Substitutions in a minibinder against a DUF6884 domain-containing protein

The target is a DUF6884 domain-containing protein from Bacillaceae.

Target sequence: MKQLAIIPCGRKKIWDIDSTKGPTEVKDAYISVLHRLCEQYAEMFCNQWVVLSAKHGYLLPHDIVPDNYDLTFGMKKELSVITEEELLVQIEQKGLMNYDQVIALTGKKYQPIIENTFGTDIKIHYPLLGTKGIGEMQQRLKYAIEKNISLH

Starting binder sequence: NEIKEGYRELDKLIIRLFWAALRAEGGNSEGPLIKEAYKLLRDFRAKKKTITKKDLKKFGKRYEKLLKKVEALEAANAQ

Computed backbone of the complex, before any changes:
Amino acid sequence: MKQLAIIPCGRKKIWDIDSTKGPTEVKDAYISVLHRLCEQYAEMFCNQWVVLSAKHGYLLPHDIVPDNYDLTFGMKKELSVITEEELLVQIEQKGLMNYDQVIALTGKKYQPIIENTFGTDIKIHYPLLGTKGIGEMQQRLKYAIEKNISLH
Amino acid sequence: NEIKEGYRELDKLIIRLFWAALRAEGGNSEGPLIKEAYKLLRDFRAKKKTITKKDLKKFGKRYEKLLKKVEALEAANAQ
């Protein structure tokens, strides 16, 4: 069973604490607490993970984020927000359909984008839906990590 | 319901056709068949909330025409 995790960016990035940092690998660029917990969960319970970025799309851990940015999918009219067409291209070019399941560690707002880009026969799980907010999402992730128990 | 299920099924087919077109054009996201597939997908999804059986038939025919073009290119590539 090969599982691909989709994890959120979070707002805080490495450039918020080191503005002189150059282009940085994805695994080092996103530094919010929720993102770091999602990375740790994905490394314990999945085979691979990608970030879903409003600016850069689906990013693998060693892909490069060239500089800071402040875009969300709620800014859909912004020309720099990645399109579903671009996301579909990335899925094919990065081999992201070569997994048996997708584990989306995202909230409700990301669900339509993930469904519109991965919405073929691949099964998509959303273990963090139904939570009351970021605090509860973090608590569920911490519990799973501490107990070594999958949420999916 | 039947219409919602038909929408989902055709959406999956169009996505698969988009990827087949991308592969057939050598990964070039600017290729003419990829552009047709993207336009088909955008036009189809713009109707999601108002989709009818007549719409599904119309988009299904557009899908089949494009599929034939992609299959012809796949066959040419295999020679």

Every structure and binding outcome here is computed rather than measured.

Problem 1. Could I15S boost the binder's predicted affinity for the target?

Solution. No, it likely reduces binding sharply. In the binder's first helix, I15 only grazes target residues L88, N116 and G119. With serine, the complex cannot be modelled reliably, so there are no new contacts to compare, but such a short side chain may fail to reach the target. The starting design remains the incumbent, meaning the best design so far.

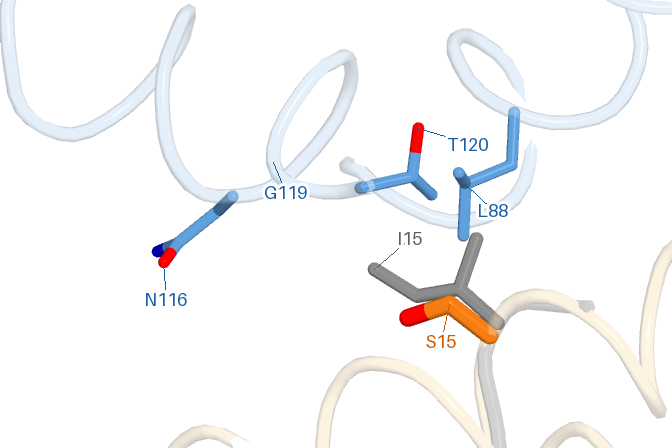
I15S is laid onto the earlier design's pose, with the old side chain gray, the new one orange, and target residues L88, N116, G119 and T120 blue. Each close-up shows one of several predicted models, with close polar atoms joined by dashes; the text follows the consensus of the predictions, so the two can differ.

Problem 2. Is I15H a favourable substitution for binding the target?

Solution. Yes, it is predicted to be highly favourable. Where isoleucine made glancing contact, histidine rests against target L88, T117 and F118 and hydrogen bonds to the backbone of T117. Its ring probably suits the site by both filling space and offering a polar partner to the target's main chain. The incumbent now carries I15H.

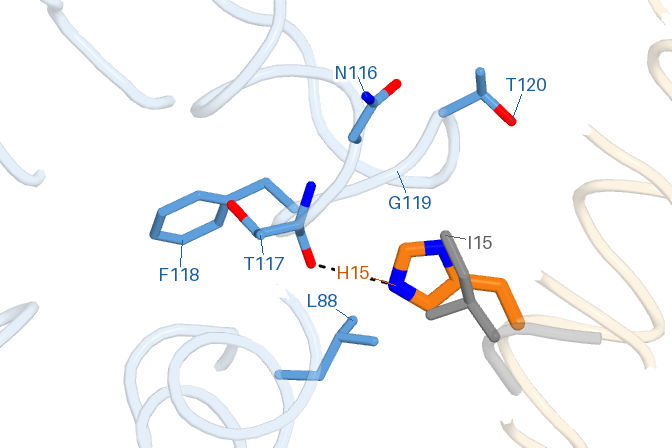
I15H is shown with target L88, N116, T117, F118, G119 and T120.

Problem 3. Does K12N reduce the binder's affinity for the target?

Solution. Yes, predicted affinity falls steeply. K12, in the binder's first helix, lies against target D121, while the asparagine variant has no dependable placement. A long, positive side chain plausibly suits this acidic loop residue better than a short, neutral one. K12 stays.

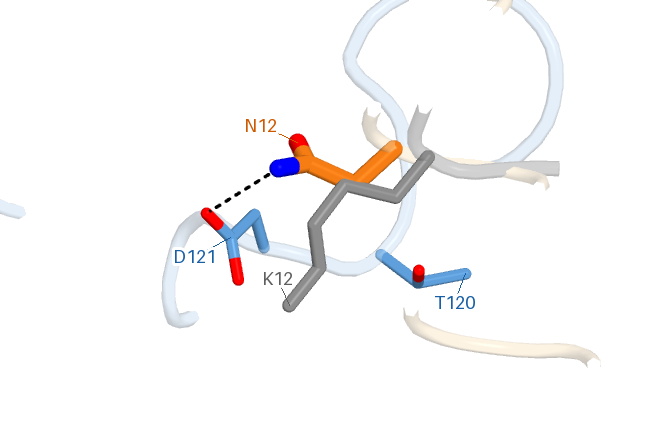
K12N is shown with target T120 and D121.

Problem 4. Where does the I34V/L67K variant land relative to the incumbent?

Solution. It lands above it in predicted binding. Position 34, in the binder's second helix, just brushes target E85 as either isoleucine or valine. Position 67, in the third helix, has no consistent contact with the target before or after. The contacts do not explain the gain, and neither substitution can be credited alone. Both are carried forward.

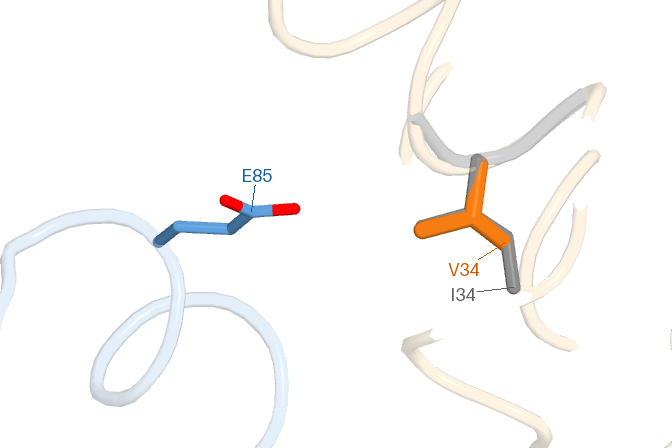
I34V is shown with target E85.

Problem 5. How does the R23K variant stack up against the incumbent on binding?

Solution. It is predicted to fall behind. From the binder's first helix, both arginine and lysine lean on target E92 and form a salt bridge with it, so the contacts leave the difference unexplained. Arginine's broad guanidinium group may engage the carboxylate better than lysine's single amine. R23 is kept.

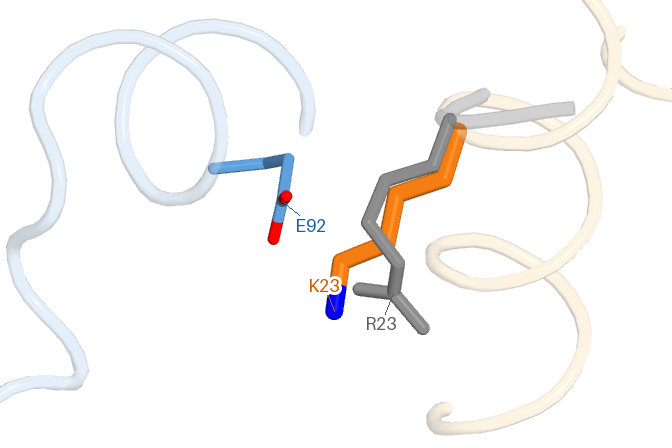
R23K is shown with target E92.

Problem 6. Could W19R strengthen the binder's hold on the target?

Solution. No, predicted binding stays about level. W19, in the binder's first helix, nestles against target L88, I91, E92 and M97 and hydrogen bonds to the backbone of L88. Arginine keeps the packing with E92 and M97 and forms salt bridges with target E92 and D121.

Elsewhere, binder H15 shifts its packing from target L88 and T117 to M97 and G119, binder Y38 gains a hydrogen bond to target E84, and binder F18 leaves target E85. The new charge pairing may offset the lost hydrophobic contact. The incumbent keeps W19.

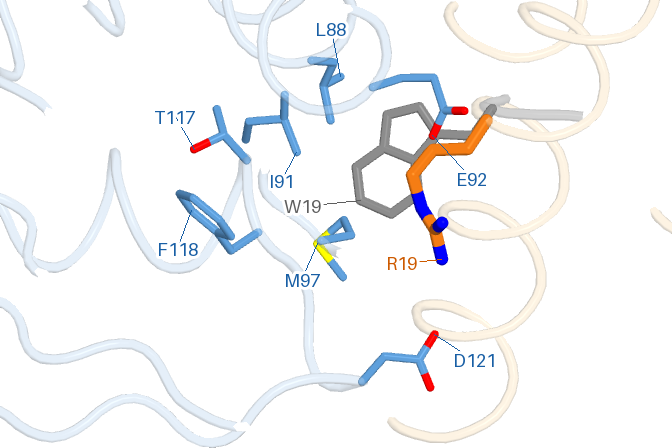
W19R is shown with target residues including L88, I91, E92, M97 and D121.

Problem 7. Would you call R45Q a favourable change for binding?

Solution. Yes, the prediction is favourable. In the binder's second helix, glutamine sits against target N116 and hydrogen bonds to its backbone, just as arginine did. The differences lie elsewhere: binder R8 now meets target T120 and bonds to it through its own backbone, and binder D11 hydrogen bonds to the backbone of T120. Binder H15 gives up packing with target L88, T117 and F118. The smaller, neutral glutamine may let the first helix settle against the target loop. R45Q joins the incumbent.

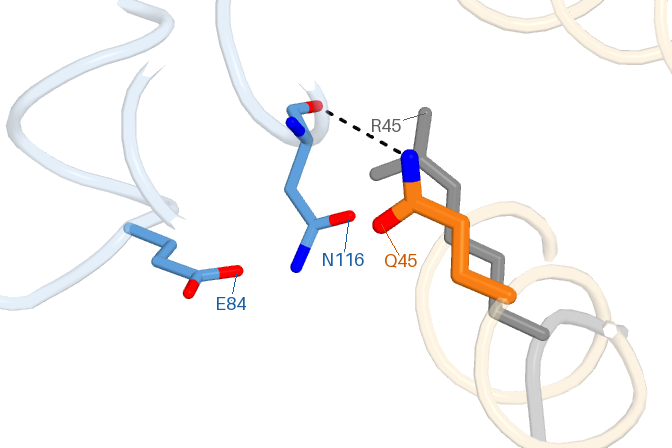
R45Q is shown with target E84 and N116.

Problem 8. Does H15N weaken binding to the target?

Solution. Yes, predicted binding is much weaker. In the incumbent, H15 hydrogen bonds to the backbones of target N116 and T117 and rests on G119. The asparagine variant yields no trustworthy bound structure. Asparagine can also form hydrogen bonds, so polarity alone seems insufficient without histidine's reach and ring shape. H15 stays.

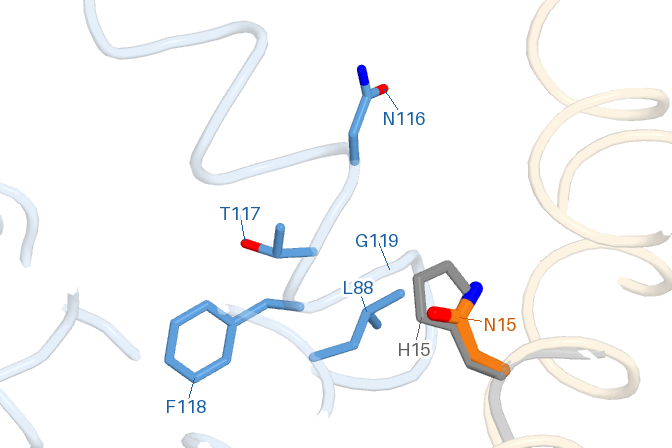
H15N is laid onto the earlier design's pose, with target L88, N116, T117, F118 and G119.

Problem 9. Where does the W19I variant rank relative to the incumbent?

Solution. It ranks far below it in predicted binding. Isoleucine retains contact with target E92 but loses tryptophan's packing with L88, I91 and M97 and its hydrogen bond. Binder K12 and H15 also lose hydrogen bonds to target T120 and T117, respectively, and binder R23 stops packing against E92. A short, branched hydrocarbon apparently can neither span this patch nor compensate with a polar contact. W19 is retained.

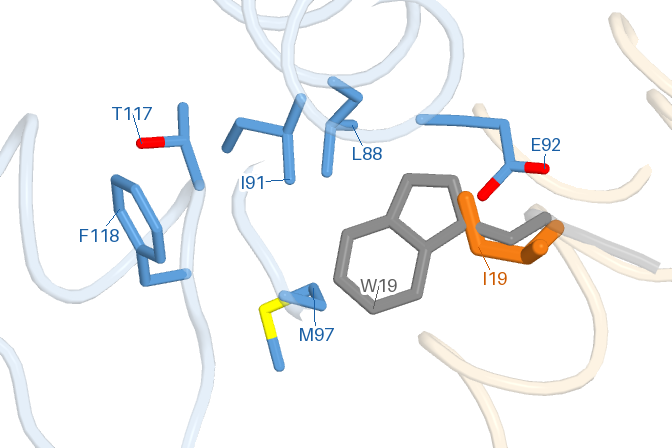
W19I is shown with target residues including L88, I91, E92 and M97.

Problem 10. How does D11L/K48R compare with the incumbent on binding?

Solution. It is predicted to trail far behind. D11, in the binder's first helix, lies against target T120 and hydrogen bonds to its backbone, whereas leucine only skims it. In the second helix, K48 has a faint contact with target E115 that arginine does not sustain. The hydrogen bonds from binder K12 and H15 to target T120 and T117 also disappear. Losing the polar group at position 11 is a plausible cause, but this step cannot separate the two substitutions. Neither is kept.

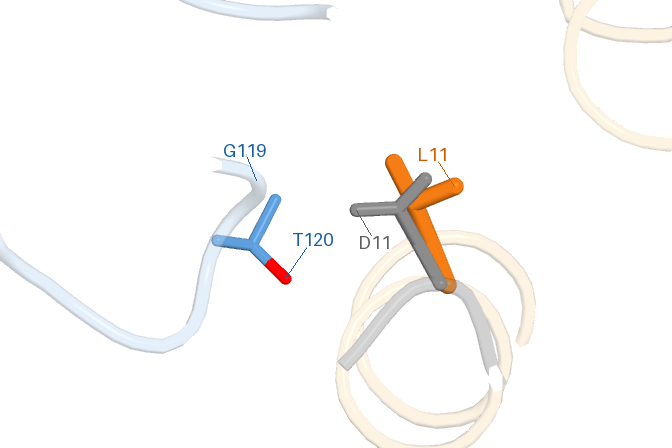
D11L is shown with target G119 and T120.

Problem 11. Could Q45M raise the binder's affinity for the target?

Solution. No, it is expected to lower affinity. Methionine still touches target N116 but lacks glutamine's hydrogen bond to that backbone, and binder H15 loses its bond to target T117. Together with step 7, this suggests that the position benefits from a side chain that is both neutral and able to donate a hydrogen bond. Q45 stays.

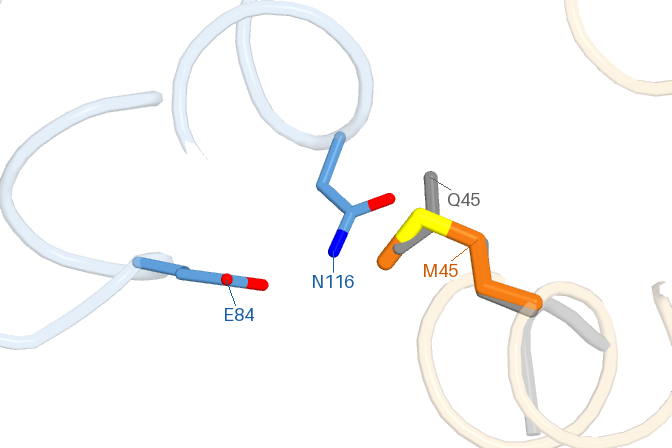
Q45M is shown with target E84 and N116.

Problem 12. Now that the incumbent carries Q45, is W19R favourable for binding?

Solution. It is predicted to be neutral, neither favourable nor harmful. Arginine gives up tryptophan's contacts with target L88 and I91, stays against E92 and M97, and forms a salt bridge with D121, which again may compensate. Binder H15 loses its hydrogen bond to target T117 here too, so that loss alone probably does not explain the earlier declines. The incumbent is unchanged.

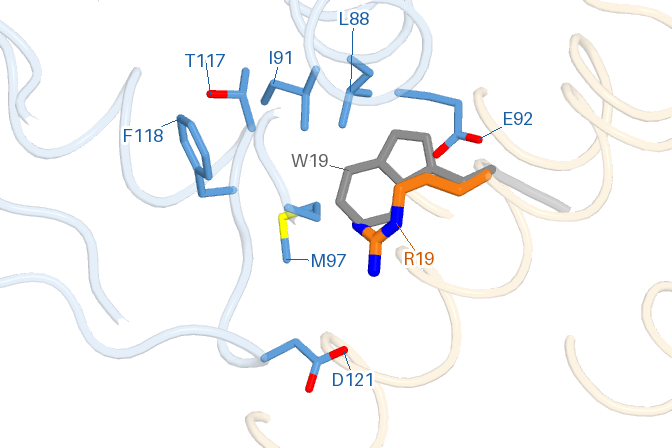
W19R is shown with target L88, I91, E92, M97, T117, F118 and D121.

Problem 13. Does R8S lower the binder's affinity for the target?

Solution. No, predicted affinity is about steady. In the binder's first helix, serine loses arginine's packing against target T120 but preserves the hydrogen bond to it. That bond uses the binder's backbone, which may be why the side chain matters little. The incumbent keeps R8.

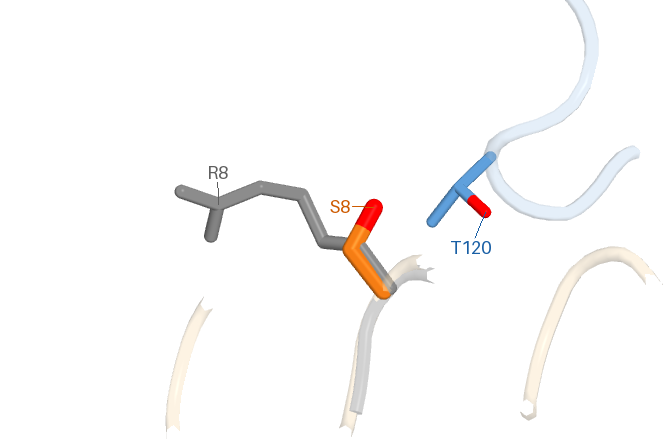
R8S is shown with target T120.

Problem 14. Where does the H15F variant stand relative to the incumbent?

Solution. It stands far below it in predicted binding, and its position on the target is uncertain. Phenylalanine has a larger ring and cannot make histidine's hydrogen bonds to the backbones of target N116 and T117. Alongside isoleucine, serine and asparagine, it suggests that this site needs a compact ring and hydrogen bonding together. H15 is kept.

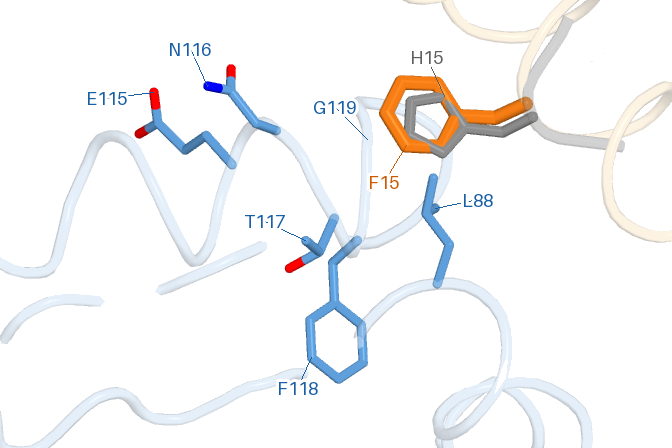
H15F is shown with target L88, E115, N116, T117, F118 and G119.

Problem 15. How does W19H fare against the incumbent on binding?

Solution. The prediction is roughly level. Histidine packs against target I91 and E92 and loses L88 and M97, while a hydrogen bond to E92 replaces the one to the L88 backbone. Binder H15 again loses its bond to target T117. Tryptophan, arginine and histidine all have a flat group that can donate hydrogen bonds, which may be what isoleucine lacks. W19 remains.

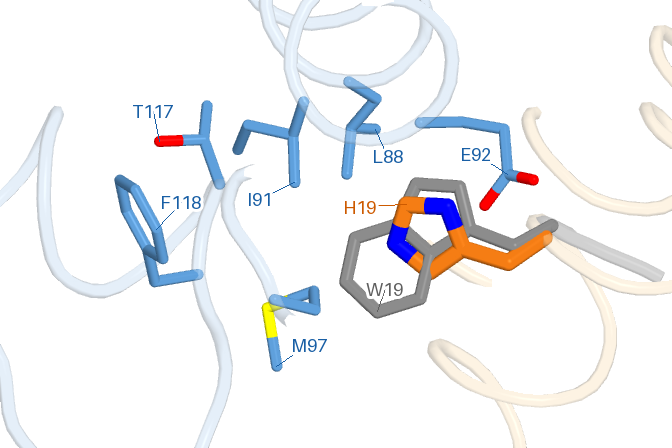
W19H is shown with target residues including L88, I91, E92 and M97.

Problem 16. Could D11N/Y38H boost binding to the target?

Solution. No, predicted binding drops greatly. In the incumbent, D11 hydrogen bonds to the backbone of target T120, and Y38, in the second helix, lies against target E85 and L88. The variant cannot be placed reliably. Losing the charge at position 11, shrinking the ring at position 38, or both could be responsible. Neither substitution is adopted.

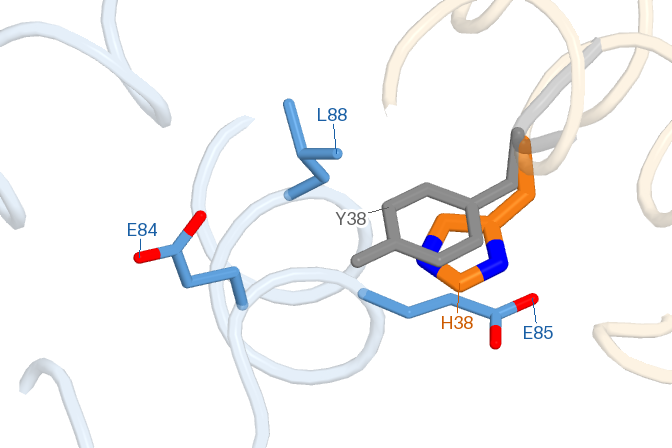
Y38H is laid onto the earlier design's pose, with target E84, E85 and L88.

The best design overall is the incumbent from step 7, carrying I15H/I34V/R45Q/L67K. It ranks far above the start in predicted binding, and its interface is modelled with confidence.

Final binder sequence: NEIKEGYRELDKLIHRLFWAALRAEGGNSEGPLVKEAYKLLRDFQAKKKTITKKDLKKFGKRYEKLKKKVEALEAANAQ

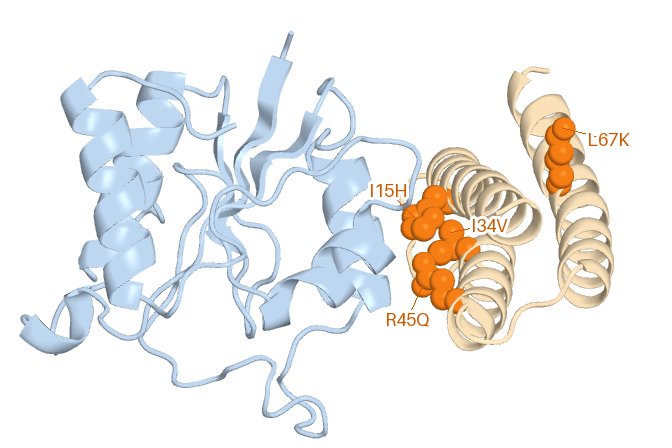
The whole final complex shows the target in pale blue and the binder in pale orange, with side chains that differ from the start as orange spheres.

The predictions favour a binder whose first helix covers the target's helical surface around L88 to E92 and hydrogen bonds to its backbone between N116 and T120. At binder position 15, they strongly prefer histidine to isoleucine, serine, asparagine or phenylalanine. Position 19 appears to need packing combined with a polar contact, which tryptophan, arginine and histidine supply about equally well. Lysine is preferred to asparagine at position 12, beside target D121, and arginine to lysine at position 23, opposite target E92. At position 45, glutamine outranks both arginine and methionine.

In the final model, binder F18, L22 and L41 add hydrophobic contact around target L88 and V89, while binder R16 and K35 form salt bridges with target D121 and E85, respectively, though no step tests these positions. Binder D11 and Y38 look worth keeping, but are changed only in paired substitutions, whereas position 8 tolerates serine. Above all, the predictions argue against replacing binder H15, shortening and neutralizing K12, or putting side chains that cannot donate a hydrogen bond at positions 19 and 45.